Designing a minibinder for a DUF306 protein

A tryptophan in a loop marks the binding site on the DUF306 domain-containing protein of Pacificitalea manganoxidans. All structures and effects below come from a structural model: plausible, but untested.

Target: MYEFAPTGGVCLRRVFGVGRCRLAAAAIMVLAGSAISVQAEKTLSEFAGNQSEWVLVAIDGAPAPDGVTLTFPVPNRISGQGPCNSYSAQIVAPFPWFSLAGITATRMVCPALEAEQRYFSILEHMSAVELNGASMTLTGAGESLRYRAR

Starting binder: MSVEEMKKWMPKEFFDELEELLKKYDGKNPEKVIKKLRKIMKKHASKPYSSKEMKKRAEKRMLLAAALLFEEKGLLNEEVEKLFEELADKIENQ

Predicted complex (target, then binder):
Amino acid sequence: MYEFAPTGGVCLRRVFGVGRCRLAAAAIMVLAGSAISVQAEKTLSEFAGNQSEWVLVAIDGAPAPDGVTLTFPVPNRISGQGPCNSYSAQIVAPFPWFSLAGITATRMVCPALEAEQRYFSILEHMSAVELNGASMTLTGAGESLRYRAR
Amino acid sequence: MSVEEMKKWMPKEFFDELEELLKKYDGKNPEKVIKKLRKIMKKHASKPYSSKEMKKRAEKRMLLAAALLFEEKGLLNEEVEKLFEELADKIENQ
């Protein structure tokens, strides 16, 4: 250990840390060693904003049913109003990838149930998310969902 | 993080191309395989993303996933690690 003066805190990591940084950091070396921003990448919920409610405006470029929403109540979860039922799902892919671990929903029957089944089916296969100002686009399996912040 | 976990959150087409690349890699000429990897990453970052910021974020995720797969297959030696570091720097500075 390089102990220069009692305040030799310039880098105890250089003496012990060379090996430890490399031993502890198989994934860190992959990230171009230490120099890569170690700051956690923001999650989707941090980018989308806790207060924003996202209104579905298009499915595959065509107008969406009215009143369909998506929100981020906590990190790594979505919630919202489907055409018929409220729904929730866990996000299991790191931003900017997107993947859901299944959708749970209330079980109301209404005239829009077929539209809801289509919406959930498309949403379940989304694999990427792009945010551009007040617009959020999910894409996957050749389909797209576009939302606008309200 | 394991390959099985990565399959759950990784776009399937990207993972398939990545596996095909490594299936053909025999441990020789790592610079060539890294150039091919970069082409795959740029392709898959460009499909869903239009903004420069989102493309860069996606490439960082792809690079992490690729490095973990190389390590799982025993292909992540010191020379390959250095090339991954150089690629990460290029991605950050683009």

Each mutant is made from, and compared with, the template, the best design so far. Replaced residues belong to the binder, and the partners they touch belong to the target.

1. Q: Pro48 touches Ala128, Arg57 pairs with Glu41 and lies against Phe47, Phe95 and Pro96, and Asp89 has no steady partner. What does P48E/R57L/D89K do? A: Predicted affinity is lower. The mutant cannot be placed reliably; removing arginine's charge and reach may contribute.

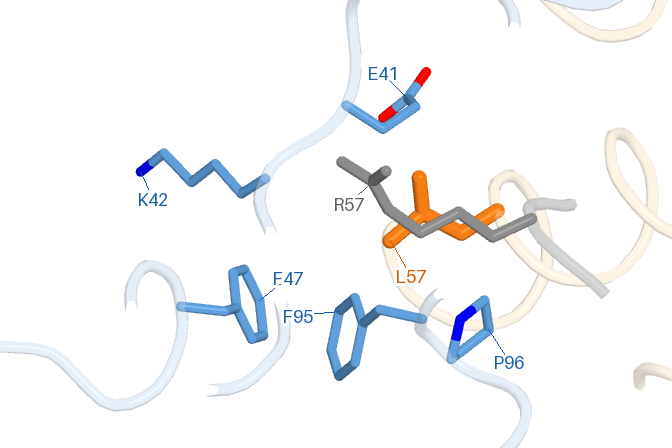
R57L (old side chain gray, new orange) with target Glu41, Phe47, Phe95 and Pro96 (blue). These views use one predicted model apiece and draw its polar contacts as dashes; a bond that most other predictions lack is treated as absent in the text.

2. Q: Pro11 rests on Trp97, Leu63 grazes Val30, and Glu71 has no steady partner. How does P11K/L63Q/E71D fare? A: It comes out far behind in the prediction. No dependable pose emerges, though proline's compact ring may suit Trp97 better than lysine does.

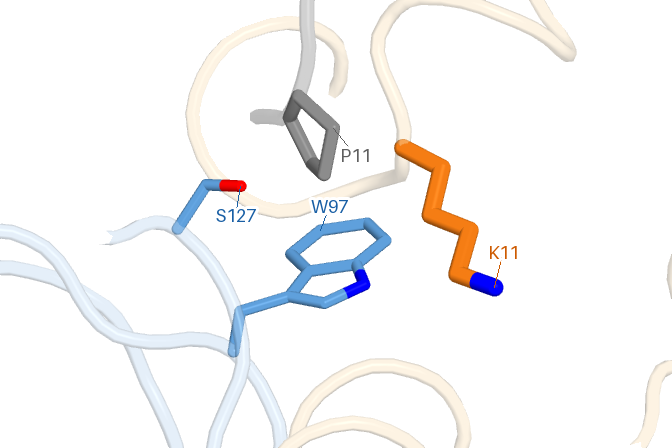
P11K, overlaid on the earlier pose, with target Trp97 and Ser127.

3. Q: Arg61 touches Pro94 and Trp97 and hydrogen-bonds to Phe95's backbone, while Met6 makes no lasting contact. What follows from M6R/R61Q? A: Predicted affinity is higher, and this becomes the template. Gln61 keeps the packing without the bond, and Arg6 finds no steady partner. Binder Pro48 and Tyr49 now reach Trp97, and Trp9 reaches Ser99, so a better seating may explain the gain.

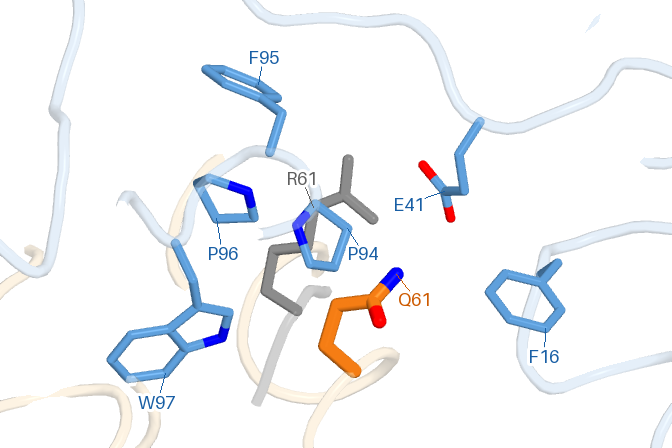
R61Q with target Pro94, Phe95 and Trp97.

4. Q: Pro48 and Ala58 touch Trp97, while Tyr49 bonds to Pro96's backbone and packs from there across to Glu130. What about P48N/Y49F/A58M? A: The prediction puts it far behind. Asn48 only brushes Trp97, Phe49 lacks the bonding hydroxyl, and Met58 loses alanine's backbone bond to Trp97. Binder Gln61 also leaves that ring, suggesting a disturbed fit around it.

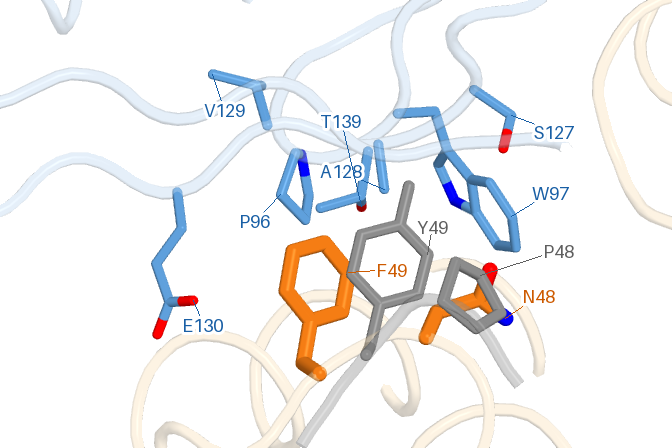
Y49F and P48N with target Pro96, Trp97, Ala128 and Glu130.

5. Q: Phe84, in helix 5, has no steady target contact. Does F84E matter? A: It is predicted to be very damaging. Glu84 also has no partner, but binder Pro48 and Tyr49 slip off Trp97. Perhaps the charge disturbs the binder's own packing.

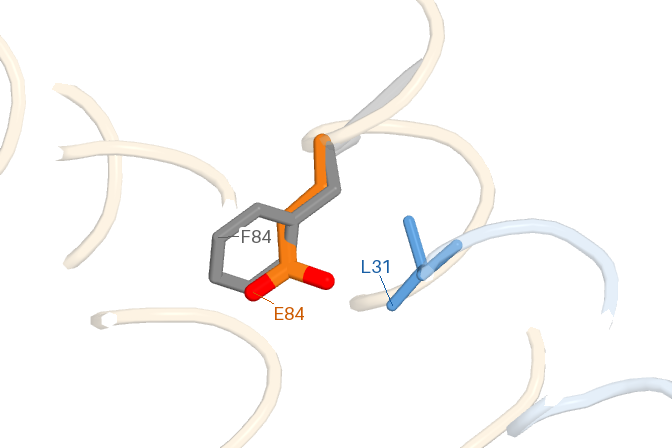
F84E, with the old binder overlaid on the new pose, and target Leu31.

6. Q: Met62 lies against Trp97, and Glu71 has no regular partner. What does M62F/E71Q bring? A: Predicted affinity is much lower. Phe62 still meets Trp97, but binder Ala58 no longer packs there, possibly displaced by the rigid ring. Gln71 gains no contact.

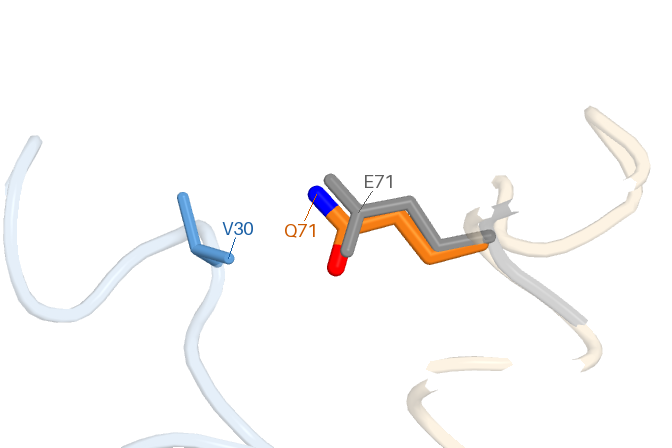
E71Q, with the old binder overlaid on the new pose, and target Val30.

7. Q: Pro11 touches Trp97, Tyr49 bonds to Pro96, and Lys60 lacks a steady partner. How does P11I/Y49F/K60M compare? A: It falls far behind in the prediction. Ile11 keeps Trp97 and Met60 skims Ile36, but Phe49 loses the bond and its packing on Val129 and Glu130. The missing hydroxyl is again a suspect.

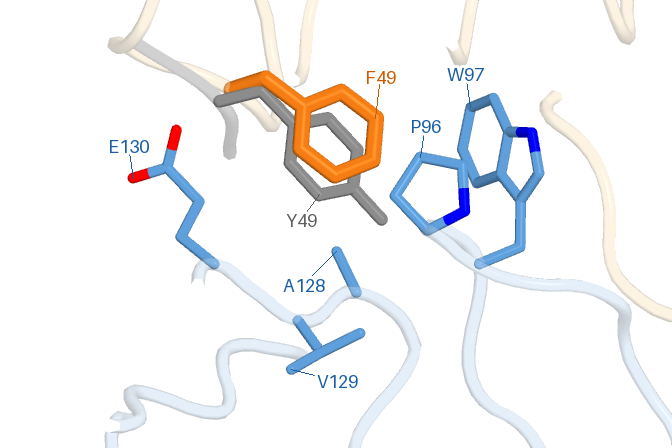
Y49F with target Pro96, Trp97 and Glu130.

8. Q: Trp9, in helix 1, covers Ala93, Pro94, Trp97 and Ser99. What is the effect of W9F? A: Predicted affinity drops sharply. Phe9 keeps the other partners but misses Ser99, suggesting that this site needs more reach or a polar group on the ring.

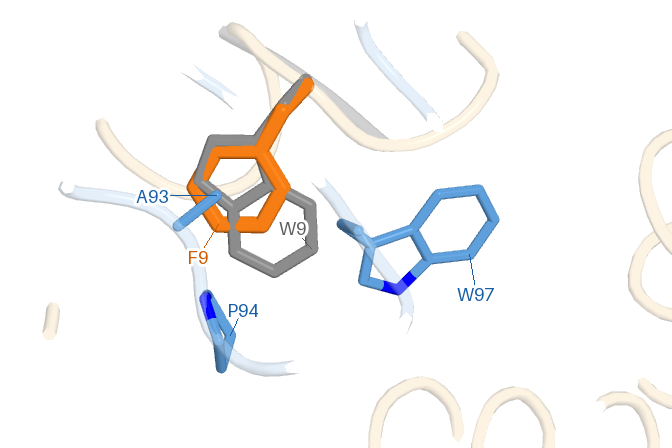
W9F, with the old binder overlaid on the new pose, and target Ala93, Pro94 and Trp97.

9. Q: Pro11 leans on Trp97, and Ala88 has no steady contact. What comes of P11W/A88M? A: The pair is predicted to be highly damaging. The pose is uncertain; tryptophan might crowd Trp97 or change the shape of the binder's loop.

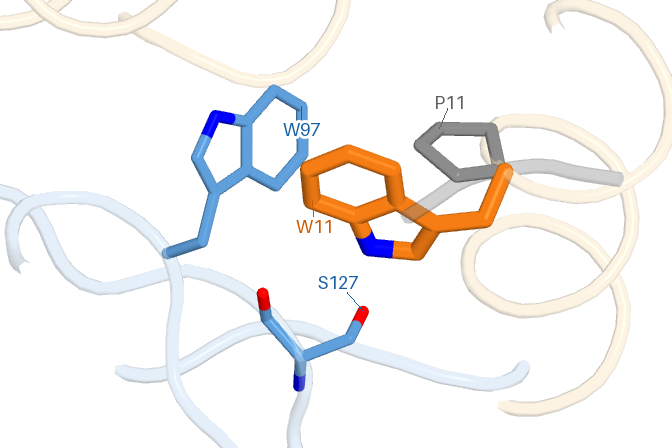
P11W, overlaid on the earlier pose, with target Trp97 and Ser127.

10. Q: In this template Arg57 packs against Phe47, Phe95 and Pro96 without its salt bridge, and Glu81 has no partner. What about R57N/E81L? A: Predicted affinity is far lower. Leu81 gains Val30 and Leu31, but Asn57 misses Pro96, and binder Tyr49 loses its bond there. Asparagine may be too short.

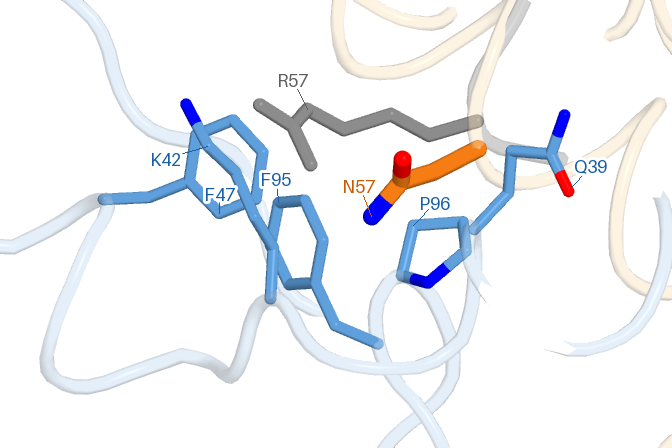
R57N, with the old binder overlaid on the new pose, and target Phe47 and Phe95.

11. Q: Arg57 meets the same rings, and Leu68 has no lasting contact. How does R57Q/L68I do? A: It ends far behind in the prediction. Gln57 retains those partners and Ile68 gains none, yet binder Pro11 and Pro48 leave Trp97. Arginine's length or charge may help orient the binder.

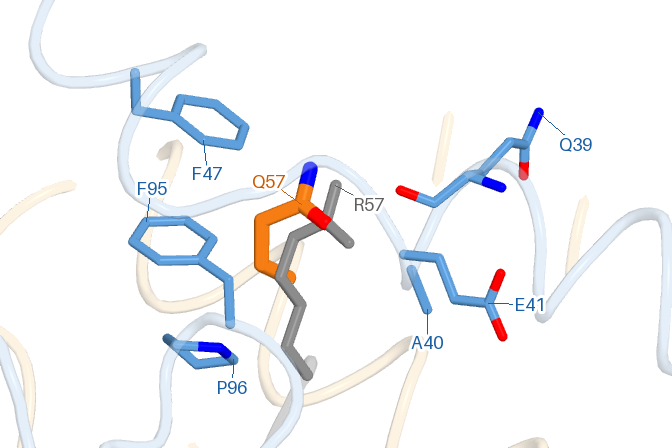
R57Q with target Phe47, Phe95 and Pro96.

12. Q: Tyr49 spans Pro96, Trp97 and Ala128 through Glu130, while Asp89 has no partner. What does Y49S/D89F do? A: Predicted affinity is much lower. Neither new residue holds the target, and the backbones of binder Ser50 and Ser51 lose their bonds to Glu130. Tyrosine probably braces this loop.

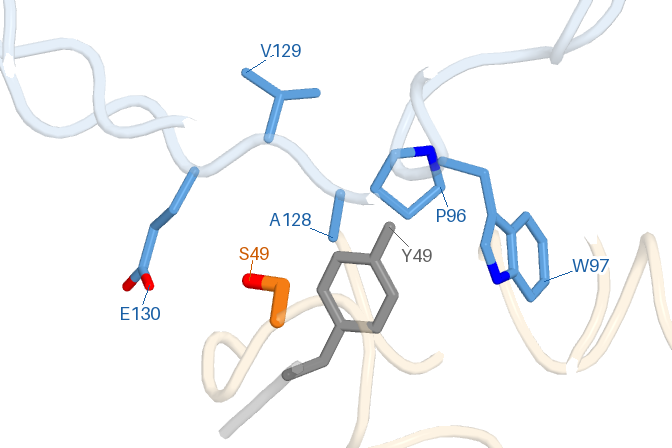
Y49S with target Pro96, Trp97 and Glu130.

13. Q: Arg57 sits on Phe47, Phe95 and Pro96, and Glu71 has no steady contact. What follows from R57E/E71L? A: The mutant is predicted to be severely damaging. Glu57 keeps the packing and Leu71 adds nothing, while binder Pro11 and Pro48 lose Trp97. A negative charge near target Glu41 may be unwelcome, although neutral replacements also fared poorly.

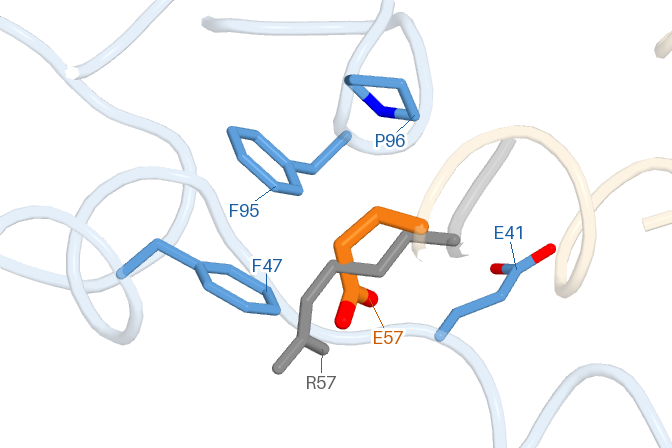
R57E with target Glu41, Phe47 and Phe95.

14. Q: Tyr49 both packs and bonds to Pro96, whereas Ala88 has no partner. How does Y49H/A88Y fare? A: It comes out behind in the prediction. His49 bonds to the backbones of Pro96 and Val129 but stops packing on Ala128 through Glu130; Tyr88 stays unpartnered. A ring that can hydrogen-bond may explain why this loss is milder than with phenylalanine or serine.

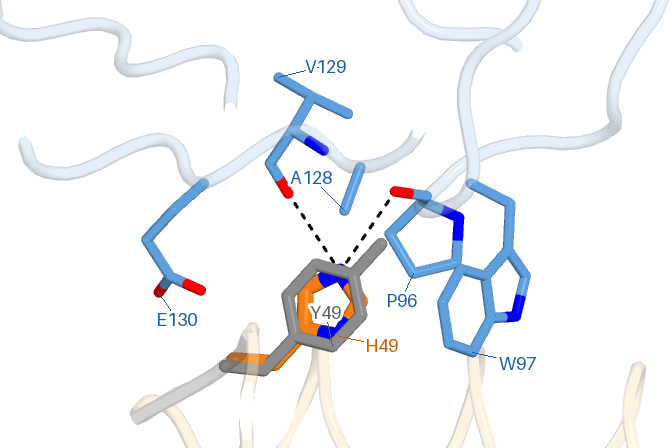
Y49H with target Pro96, Trp97 and Val129.

15. Q: Met54, in helix 4, touches Phe95 and Glu130. What is the effect of M54F? A: Predicted affinity is much higher, making this the template. Phe54 keeps those partners and adds Phe47, Pro96, Val129 and Leu131. Its broad ring probably fills a hydrophobic pocket better than slender methionine.

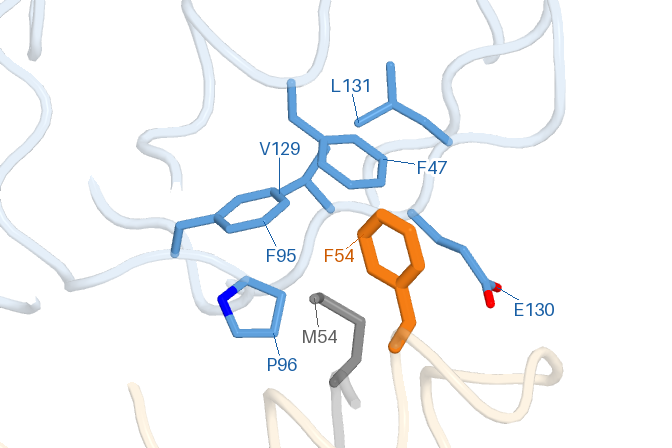
M54F with target Phe47, Phe95, Pro96, Val129 and Leu131.

16. Q: Trp9 covers Ala93, Pro94, Trp97 and Ser99, Pro48 touches Trp97 and Ala128, and Leu64 has no steady partner. What about W9Y/P48I/L64I? A: It comes out ahead in the prediction and becomes the template. Tyr9 keeps tryptophan's partners and adds Ser127, Ile48 retains only Trp97, and Ile64 meets Leu31. Tyrosine's polar tip may suit the serines, but the credit cannot be divided.

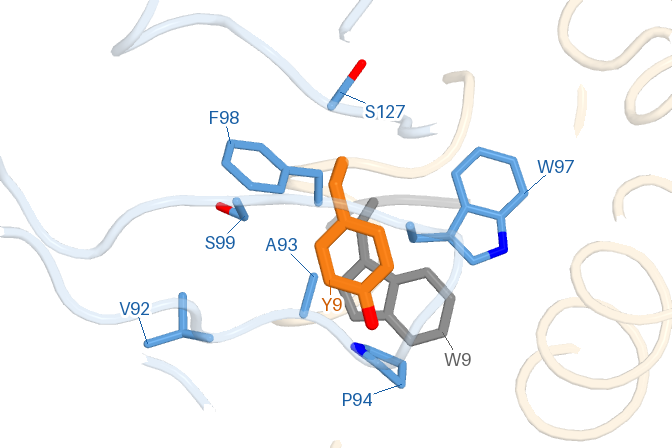
W9Y with target Pro94, Trp97, Ser99 and Ser127.

17. Q: Tyr9 stretches from Ala93 to Ser127, while Phe84 and Asp89 lack steady partners. What does Y9I/F84Y/D89L bring? A: Predicted affinity is far lower. Ile9 loses Trp97 and Ser127, binder Ala58 loses its bond to Trp97, and the other replacements gain no contact. Isoleucine is probably too short, though position 84 has proved sensitive too.

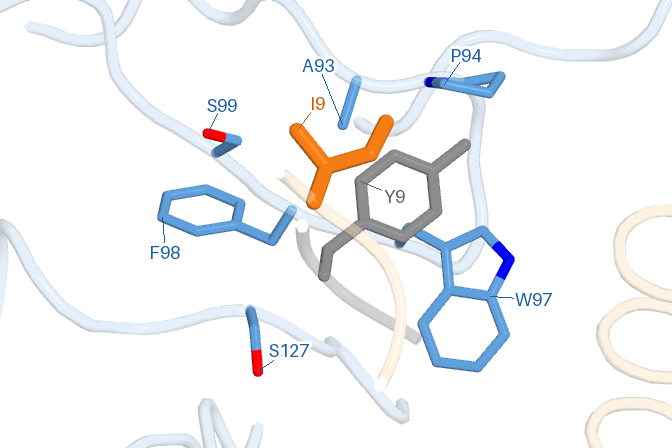
Y9I with target Pro94, Trp97, Ser99 and Ser127.

The best design is mutant 16, carrying M6R/W9Y/P48I/M54F/R61Q/L64I. It is far ahead of the start in the prediction, with a confidently modelled interface.

Final binder: MSVEERKKYMPKEFFDELEELLKKYDGKNPEKVIKKLRKIMKKHASKIYSSKEFKKRAEKQMLIAAALLFEEKGLLNEEVEKLFEELADKIENQ

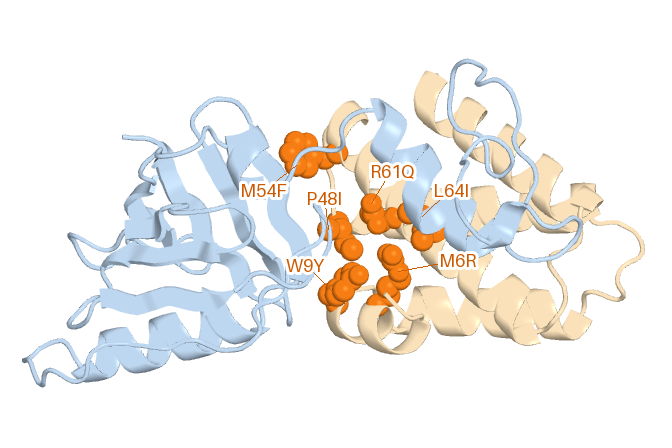
The final complex, with the target pale blue, the binder pale orange and changed side chains as orange spheres.

The predictions favor a binder that surrounds target Trp97, here using Tyr9, Met10, Pro11, Ile48, Tyr49, Ala58, Gln61 and Met62. Position 9 prefers a large ring with a polar group. Position 49 prefers tyrosine, which packs, bonds to target Pro96 and appears to hold binder Ser50 and Ser51 against target Glu130. The clearest gain is phenylalanine at 54, in the pocket between target Phe95 and Leu131. Position 57 favors arginine, which lies on target Phe47 and, in the final design, joins binder Lys60 in pairing with target Glu41.

The predictions disfavor phenylalanine at 9 and glutamate at 84, even though the latter makes no target contact. With less certainty, because other replacements came along, they also argue against replacing Pro11, Tyr49 or Arg57, and against added bulk at 58 or 62.